The site on the Arabidopsis thaliana cytochrome b561, DM13 and DOMON domain-containing protein At5g54830 poses a mixed chemical problem. Much of it is loop, with hydrophobic side chains scattered among polar and acidic ones, so a binder must cover nonpolar surface while compensating polar groups for the water they lose. The binder here is an antibody Fv. All structures and shifts in binding described below are computed, and none has been checked by experiment.

Target sequence: SSLIGHESEFKMLQHQLRGVFTVVDDCSFRVSRFDMLSGSEVHWWGAMSSDFDNMTNDGFVISDQKLNQTFKNSSFIVRLLGNVTWDKLGVVSVWDLPTASDFGHVLLS

Starting Fv: VH: QVQLQQSGPRLVRPSQTLSLTCAISGDSVSRTEAVWNWIRQSPSRGLEWLGYTYYRSKWHNDYAVSVKSRITVNPDTSRNQFTLQLNSVTPEDTALYYCARGTKHWAFDYWGQGTLVTVSS VL: QSALTQPASVSGSPGQSITISCTGTSSDVGNYNYVSWYQQHPDKAPKVLLYYVSNQPSGVSSRFSGSKSGNTASLTISGLQAEDQADYHCSSYTDSNTLVFGGGTKLTVL

Numbering runs sequentially along each chain and follows no antibody scheme. Binder residues are marked heavy or light. Each candidate is compared with the template, the best design so far, which is initially the starting Fv.

## Candidate 1

The changes are heavy Tyr54→Trp + light Tyr34→Ser + light Tyr93→Ser. Heavy Tyr54 rests on target Leu97 and Pro98, light Tyr34 on target Gly39 and Ser40, and light Tyr93 on Ser40. Predicted affinity falls sharply, and no reliable binding mode emerges. The serines may leave gaps, or the tryptophan may crowd its neighbours, but these effects cannot be separated.

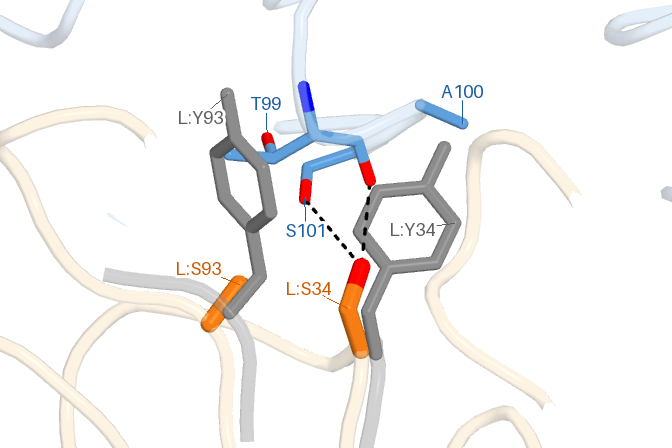
Light Tyr34→Ser + light Tyr93→Ser are shown with the old binder overlaid on the new pose, old side chains in gray, new ones in orange and target Thr99, Ala100 and Ser101 in blue. The close-ups each come from a single predicted structure, whose polar contacts are dashed; some don't hold up in repeat predictions, and the text doesn't count them.

## Candidate 2

This candidate carries heavy Ser57→Ile + light Asn31→Tyr + light Tyr52→Arg. Heavy Ser57 contacts target Asn57, and light Tyr52 grazes target His15. Light Asn31 hydrogen-bonds through its backbone to target Ser38 and also bonds to the backbone of target Asn68. The combination comes out far behind in the prediction. Its placement is uncertain, so contacts cannot identify the cause.

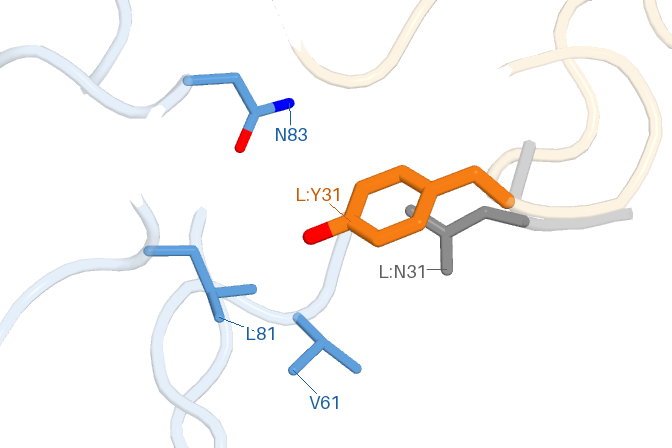
Light Asn31→Tyr appears near target Val61, Leu81 and Asn83, with the old binder overlaid on the new pose.

## Candidate 3

The changes are heavy Thr32→Asn + heavy His60→Tyr + light Asp95→Ser + light Asn97→His. Heavy Thr32 lies against target Thr56, and light Asn97 against target Glu41. Heavy His60 and light Asp95 only brush target Leu97 and Asn68, respectively. Predicted affinity rises, and this candidate becomes the template.

Heavy Tyr60 now sits against target Leu97, light His97 keeps the Glu41 contact, and light Tyr93 gains a hydrogen bond to the target Ser40 backbone. Heavy Asn32 makes only glancing contacts, and light Ser95 has no stable partner. Better coverage of the leucine by the larger ring may contribute, although no change is isolated.

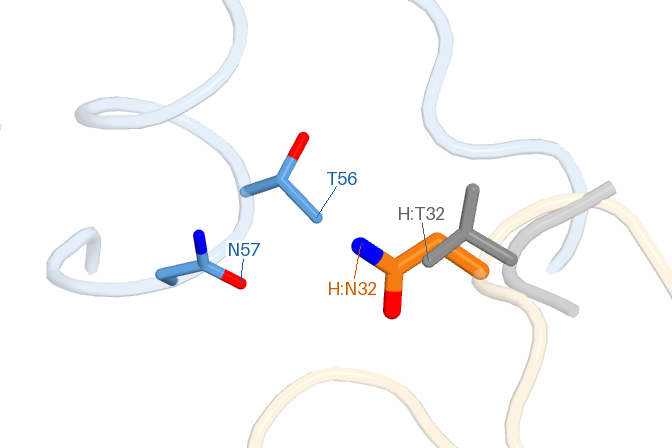
Heavy Thr32→Asn is shown beside target Thr56 and Asn57.

## Candidate 4

In heavy Asn32→Thr + light Tyr34→Phe, the outgoing asparagine skims target Thr56, Asn57, Pro98 and Ala100, while the tyrosine covers target Gly39 and Ser40. The pair is predicted to weaken binding greatly and yields no dependable pose. Because the starting Fv docks with heavy Thr32, suspicion falls on the missing tyrosine hydroxyl, but its removal is not tested alone.

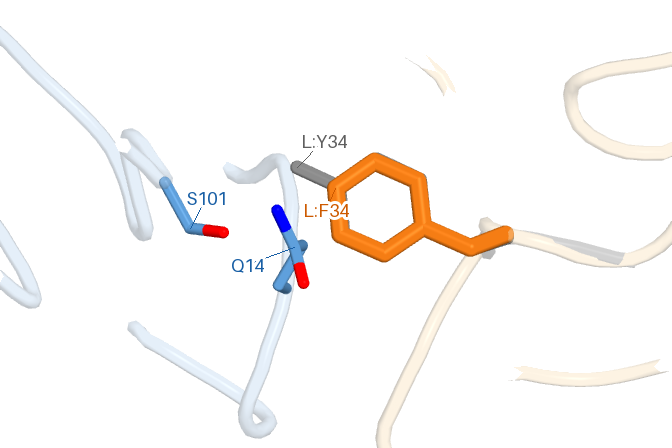
Light Tyr34→Phe appears with target Gln14 and Ser101, the old binder superimposed on the new pose.

## Candidate 5

Next comes heavy Asn32→Thr + heavy Tyr54→His + light Ser95→Asp + light His97→Asn. Heavy Tyr54 leans on target Pro98 and light His97 on target Glu41, while the other two residues engage little or not at all. Predicted affinity falls steeply, leaving the complex poorly defined. Three changes restore starting residues, so the loss may combine a partial undoing of candidate 3 with poorer coverage of the proline by the smaller, more polar histidine.

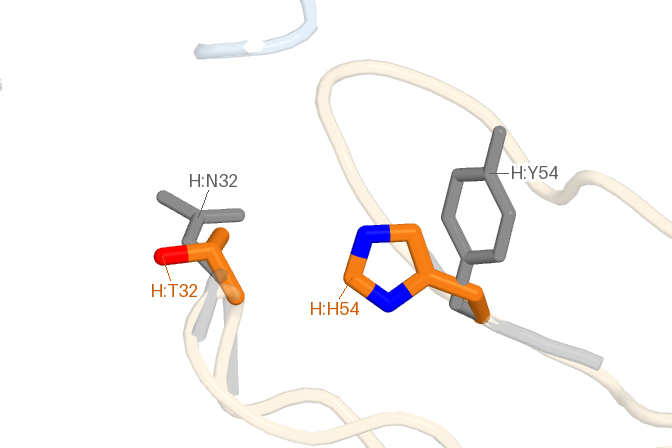
Heavy Asn32→Thr + heavy Tyr54→His are shown with the old binder overlaid on the new pose and no target residue near enough to draw.

## Candidate 6

The same reversions recur in heavy Asn32→Thr + light Tyr32→Trp + light Ser95→Asp + light His97→Asn. Light Tyr32, in CDR-L1, lies over target Ser38 and Gly39. In the prediction this candidate comes out far behind, without a trustworthy pose. A bulkier indole may fit this loop poorly, though the reversions could share responsibility.

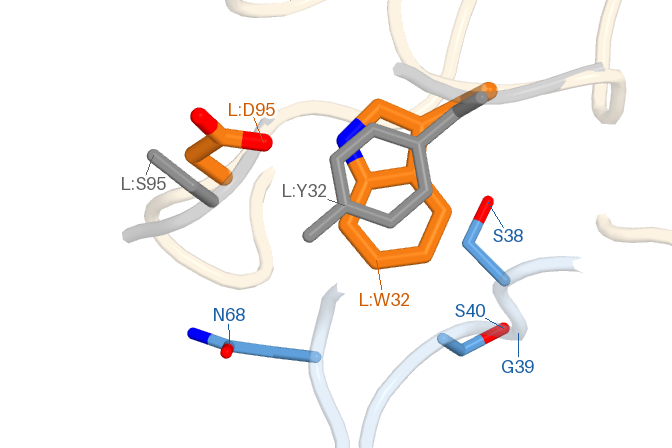
Light Tyr32→Trp + light Ser95→Asp are drawn with target Ser38, Gly39, Ser40 and Asn68.

## Candidate 7

Heavy Asn32→Thr + light Asn31→Asp replaces the loosely engaged CDR-H1 asparagine and the CDR-L1 asparagine that hydrogen-bonds to target Ser38 and the Asn68 backbone. A large fall in predicted affinity follows, and the docking becomes unreliable. An aspartate side chain cannot donate a hydrogen bond to a backbone carbonyl, which is one possible explanation for the paired result.

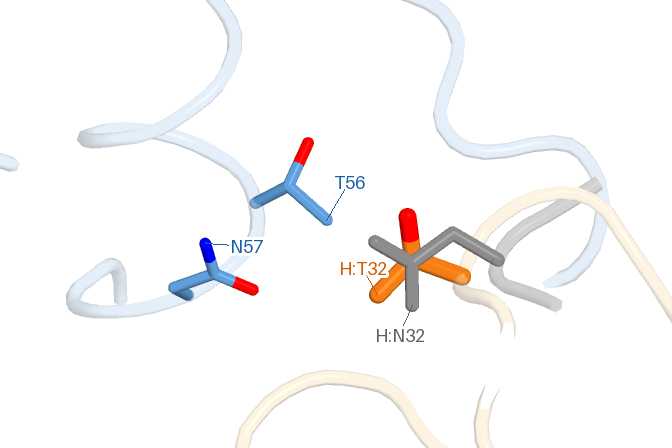
Heavy Asn32→Thr is shown near target Thr56 and Asn57.

## Candidate 8

Heavy Lys104→Gln alters a CDR-H3 residue that rests on target Thr99. Predicted affinity is essentially unchanged, and the template keeps lysine. Glutamine retains that contact and hydrogen-bonds to the backbone of target Thr99 and Ala100. Elsewhere, heavy Asn32 gains bonds to target Thr56 and Asn57, and heavy Tyr54 to target Glu41, while light Tyr93 loses its bond to the target Ser40 backbone. The new bonds may merely offset that loss and the cost of shedding water.

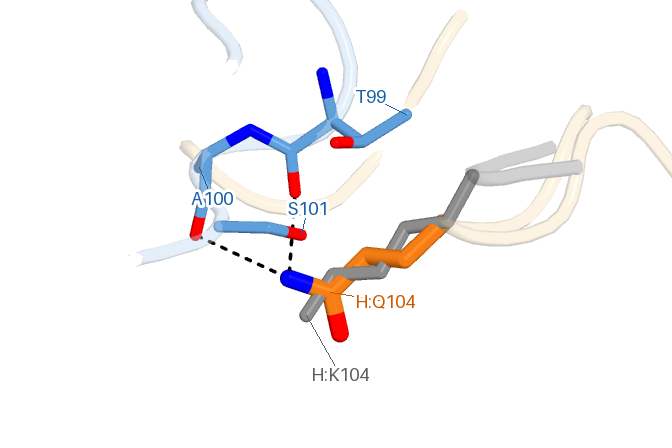
Heavy Lys104→Gln is drawn with target Thr99, Ala100 and Ser101.

## Candidate 9

Heavy Lys104→Arg replaces the same lysine on target Thr99. The change is predicted to strengthen binding and is carried forward. Arginine lies against target Phe52 and Thr99 and hydrogen-bonds to Ser101 and the backbone of Thr99 and Ala100. Light Tyr32 also reaches target Leu37, and the light Ser95 backbone bonds to target Ser38. Since glutamine bonds to the same backbone without benefit, the advantage probably reflects arginine's longer reach and broad, flat guanidinium group.

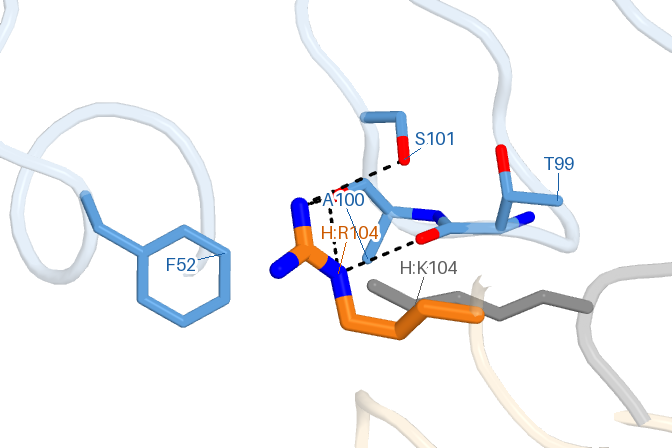
Heavy Lys104→Arg is shown among target Phe52, Thr99, Ala100 and Ser101.

## Candidate 10

Heavy Arg104→His exchanges the side chain spanning target Phe52 and Thr99 to Ser101. Predicted affinity falls far below the template's, and no binding mode is well supported. The short, rigid imidazole probably cannot reach into this site as lysine, glutamine and arginine do.

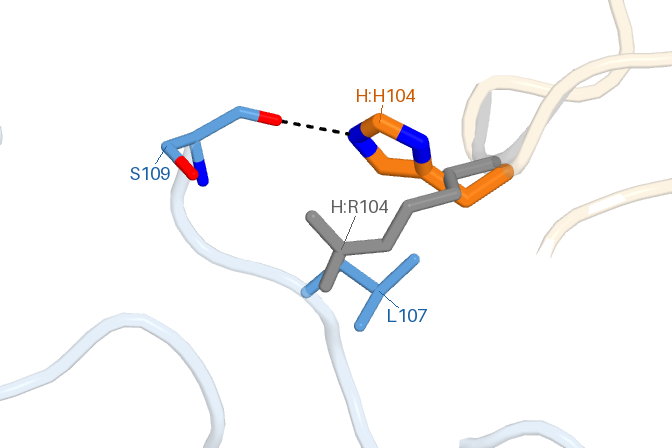
Heavy Arg104→His appears near target Leu107 and Ser109, with the old binder overlaid on the new pose.

## Candidate 11

Heavy Glu33→Thr changes a CDR-H1 residue lying against target Phe52. The candidate comes out far ahead in the prediction and becomes the template. Threonine keeps the Phe52 contact, while light Ser95 loses its backbone bond to target Ser38, so contacts alone do not explain the gain. A compact, neutral side chain is plausibly cheaper to bury beside an aromatic ring than a carboxylate.

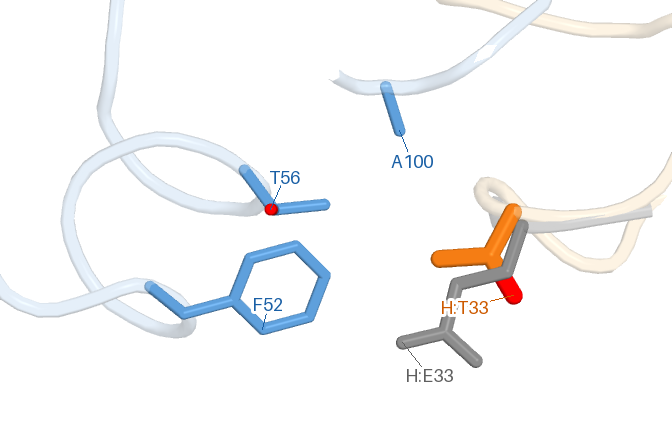
Heavy Glu33→Thr is drawn with target Phe52, Thr56 and Ala100.

## Candidate 12

The change is light Tyr32→Val. In the current template this tyrosine contacts target His15 and Leu37 and hydrogen-bonds to the side chain and backbone of Ser38. Valine is predicted to weaken binding severely and makes no lasting contact with the target.

The wider interface shifts too. Heavy Tyr54, Arg56 and Tyr60 lose their packing against target Leu97, Pro98 and Glu41, respectively. Heavy Trp106 gains a hydrogen bond to target Ser40, and light Tyr34 meets target Gly39 and bonds to Asp96. These gains apparently cannot replace the tyrosine's ring and hydroxyl.

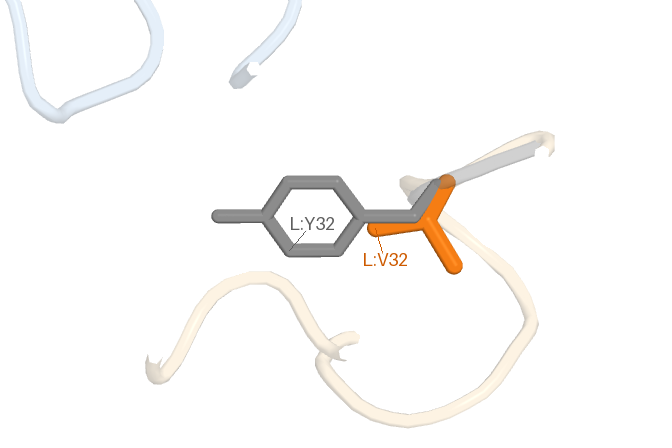
Light Tyr32→Val is shown with the old binder superimposed on the new pose and no target residue within drawing range.

## Candidate 13

This candidate combines heavy Tyr60→Arg + heavy Arg104→Trp + light Tyr32→Met + light Ser95→Thr. Heavy Tyr60 covers target Glu41 and Leu97, and heavy Arg104 engages target Phe52, Thr99 and Ala100. Light Tyr32 holds target His15, Leu37 and Ser38, the last of which light Ser95 grazes. Predicted affinity falls heavily, with no credible pose. Losing the arginine and tyrosine hydrogen bonds together is a plausible cause, but individual contributions are unknown.

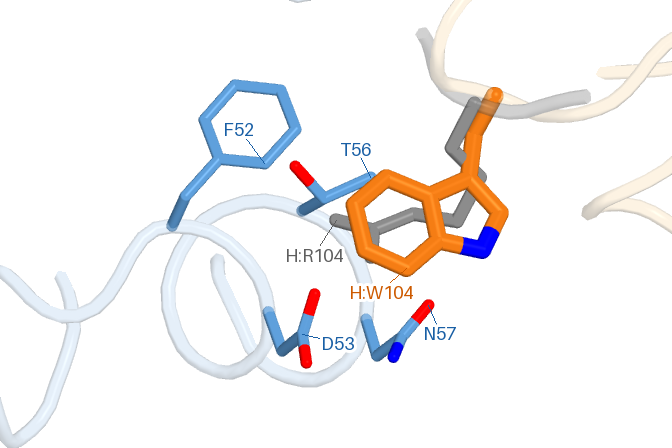
Heavy Arg104→Trp appears with target Phe52, Asp53, Thr56 and Asn57, the old binder overlaid on the new pose.

## Candidate 14

The changes are heavy Thr33→Trp + heavy Tyr54→Met + light Tyr93→Thr. Heavy Thr33 meets target Phe52, heavy Tyr54 covers target Leu97 and Pro98, and light Tyr93 hydrogen-bonds to the side chain and backbone of target Ser40. The set comes out far behind in the prediction, and its geometry is uncertain. Crowding near Phe52 and the loss of either tyrosine could all contribute.

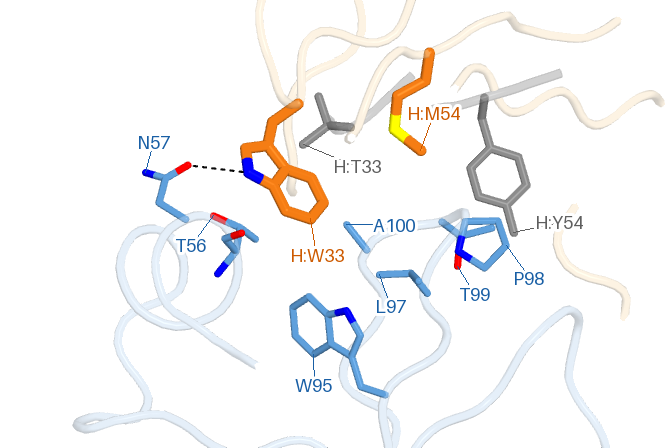
Heavy Thr33→Trp + heavy Tyr54→Met are shown with target residues including Thr56, Trp95, Leu97 and Pro98.

## What the predictions favor

Candidate 11 is the best design overall, with predicted affinity far above that of the starting Fv. It carries heavy Thr32→Asn + heavy Glu33→Thr + heavy His60→Tyr + heavy Lys104→Arg + light Asp95→Ser + light Asn97→His, and its interface is modelled with confidence.

Final Fv: VH: QVQLQQSGPRLVRPSQTLSLTCAISGDSVSRNTAVWNWIRQSPSRGLEWLGYTYYRSKWYNDYAVSVKSRITVNPDTSRNQFTLQLNSVTPEDTALYYCARGTRHWAFDYWGQGTLVTVSS VL: QSALTQPASVSGSPGQSITISCTGTSSDVGNYNYVSWYQQHPDKAPKVLLYYVSNQPSGVSSRFSGSKSGNTASLTISGLQAEDQADYHCSSYTSSHTLVFGGGTKLTVL

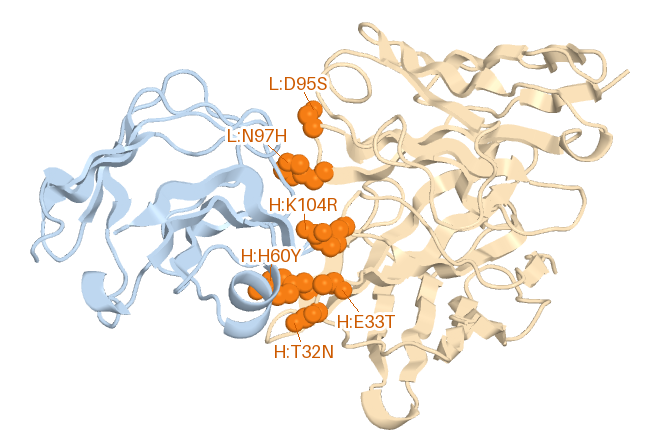
The final complex shows the target in pale blue and the binder in pale orange, with side chains that differ from the start as orange spheres.

Around target Phe52, the predictions favor a small, neutral threonine at heavy 33 and an arginine at heavy 104 that also reaches the target Thr99 and Ala100 backbone. At light 32 they favor tyrosine, which covers target His15 and Leu37 while bonding to Ser38. Single changes support each of these preferences.

The remaining guidance rests on combined changes and modelled contacts. Heavy Tyr54, Arg56, Tyr60 and Trp106 enclose target Leu97 and Pro98 with broad side chains. Light Tyr93 and His97 offer hydrogen-bonding rings to the target loop from Ser38 to Ser40, as light Tyr34 does to target Gln14 and His15. The predictions argue against glutamate at heavy 33, histidine at heavy 104 and replacement of the interface tyrosines, since every candidate lacking one falls far behind, even when another aromatic residue takes its place.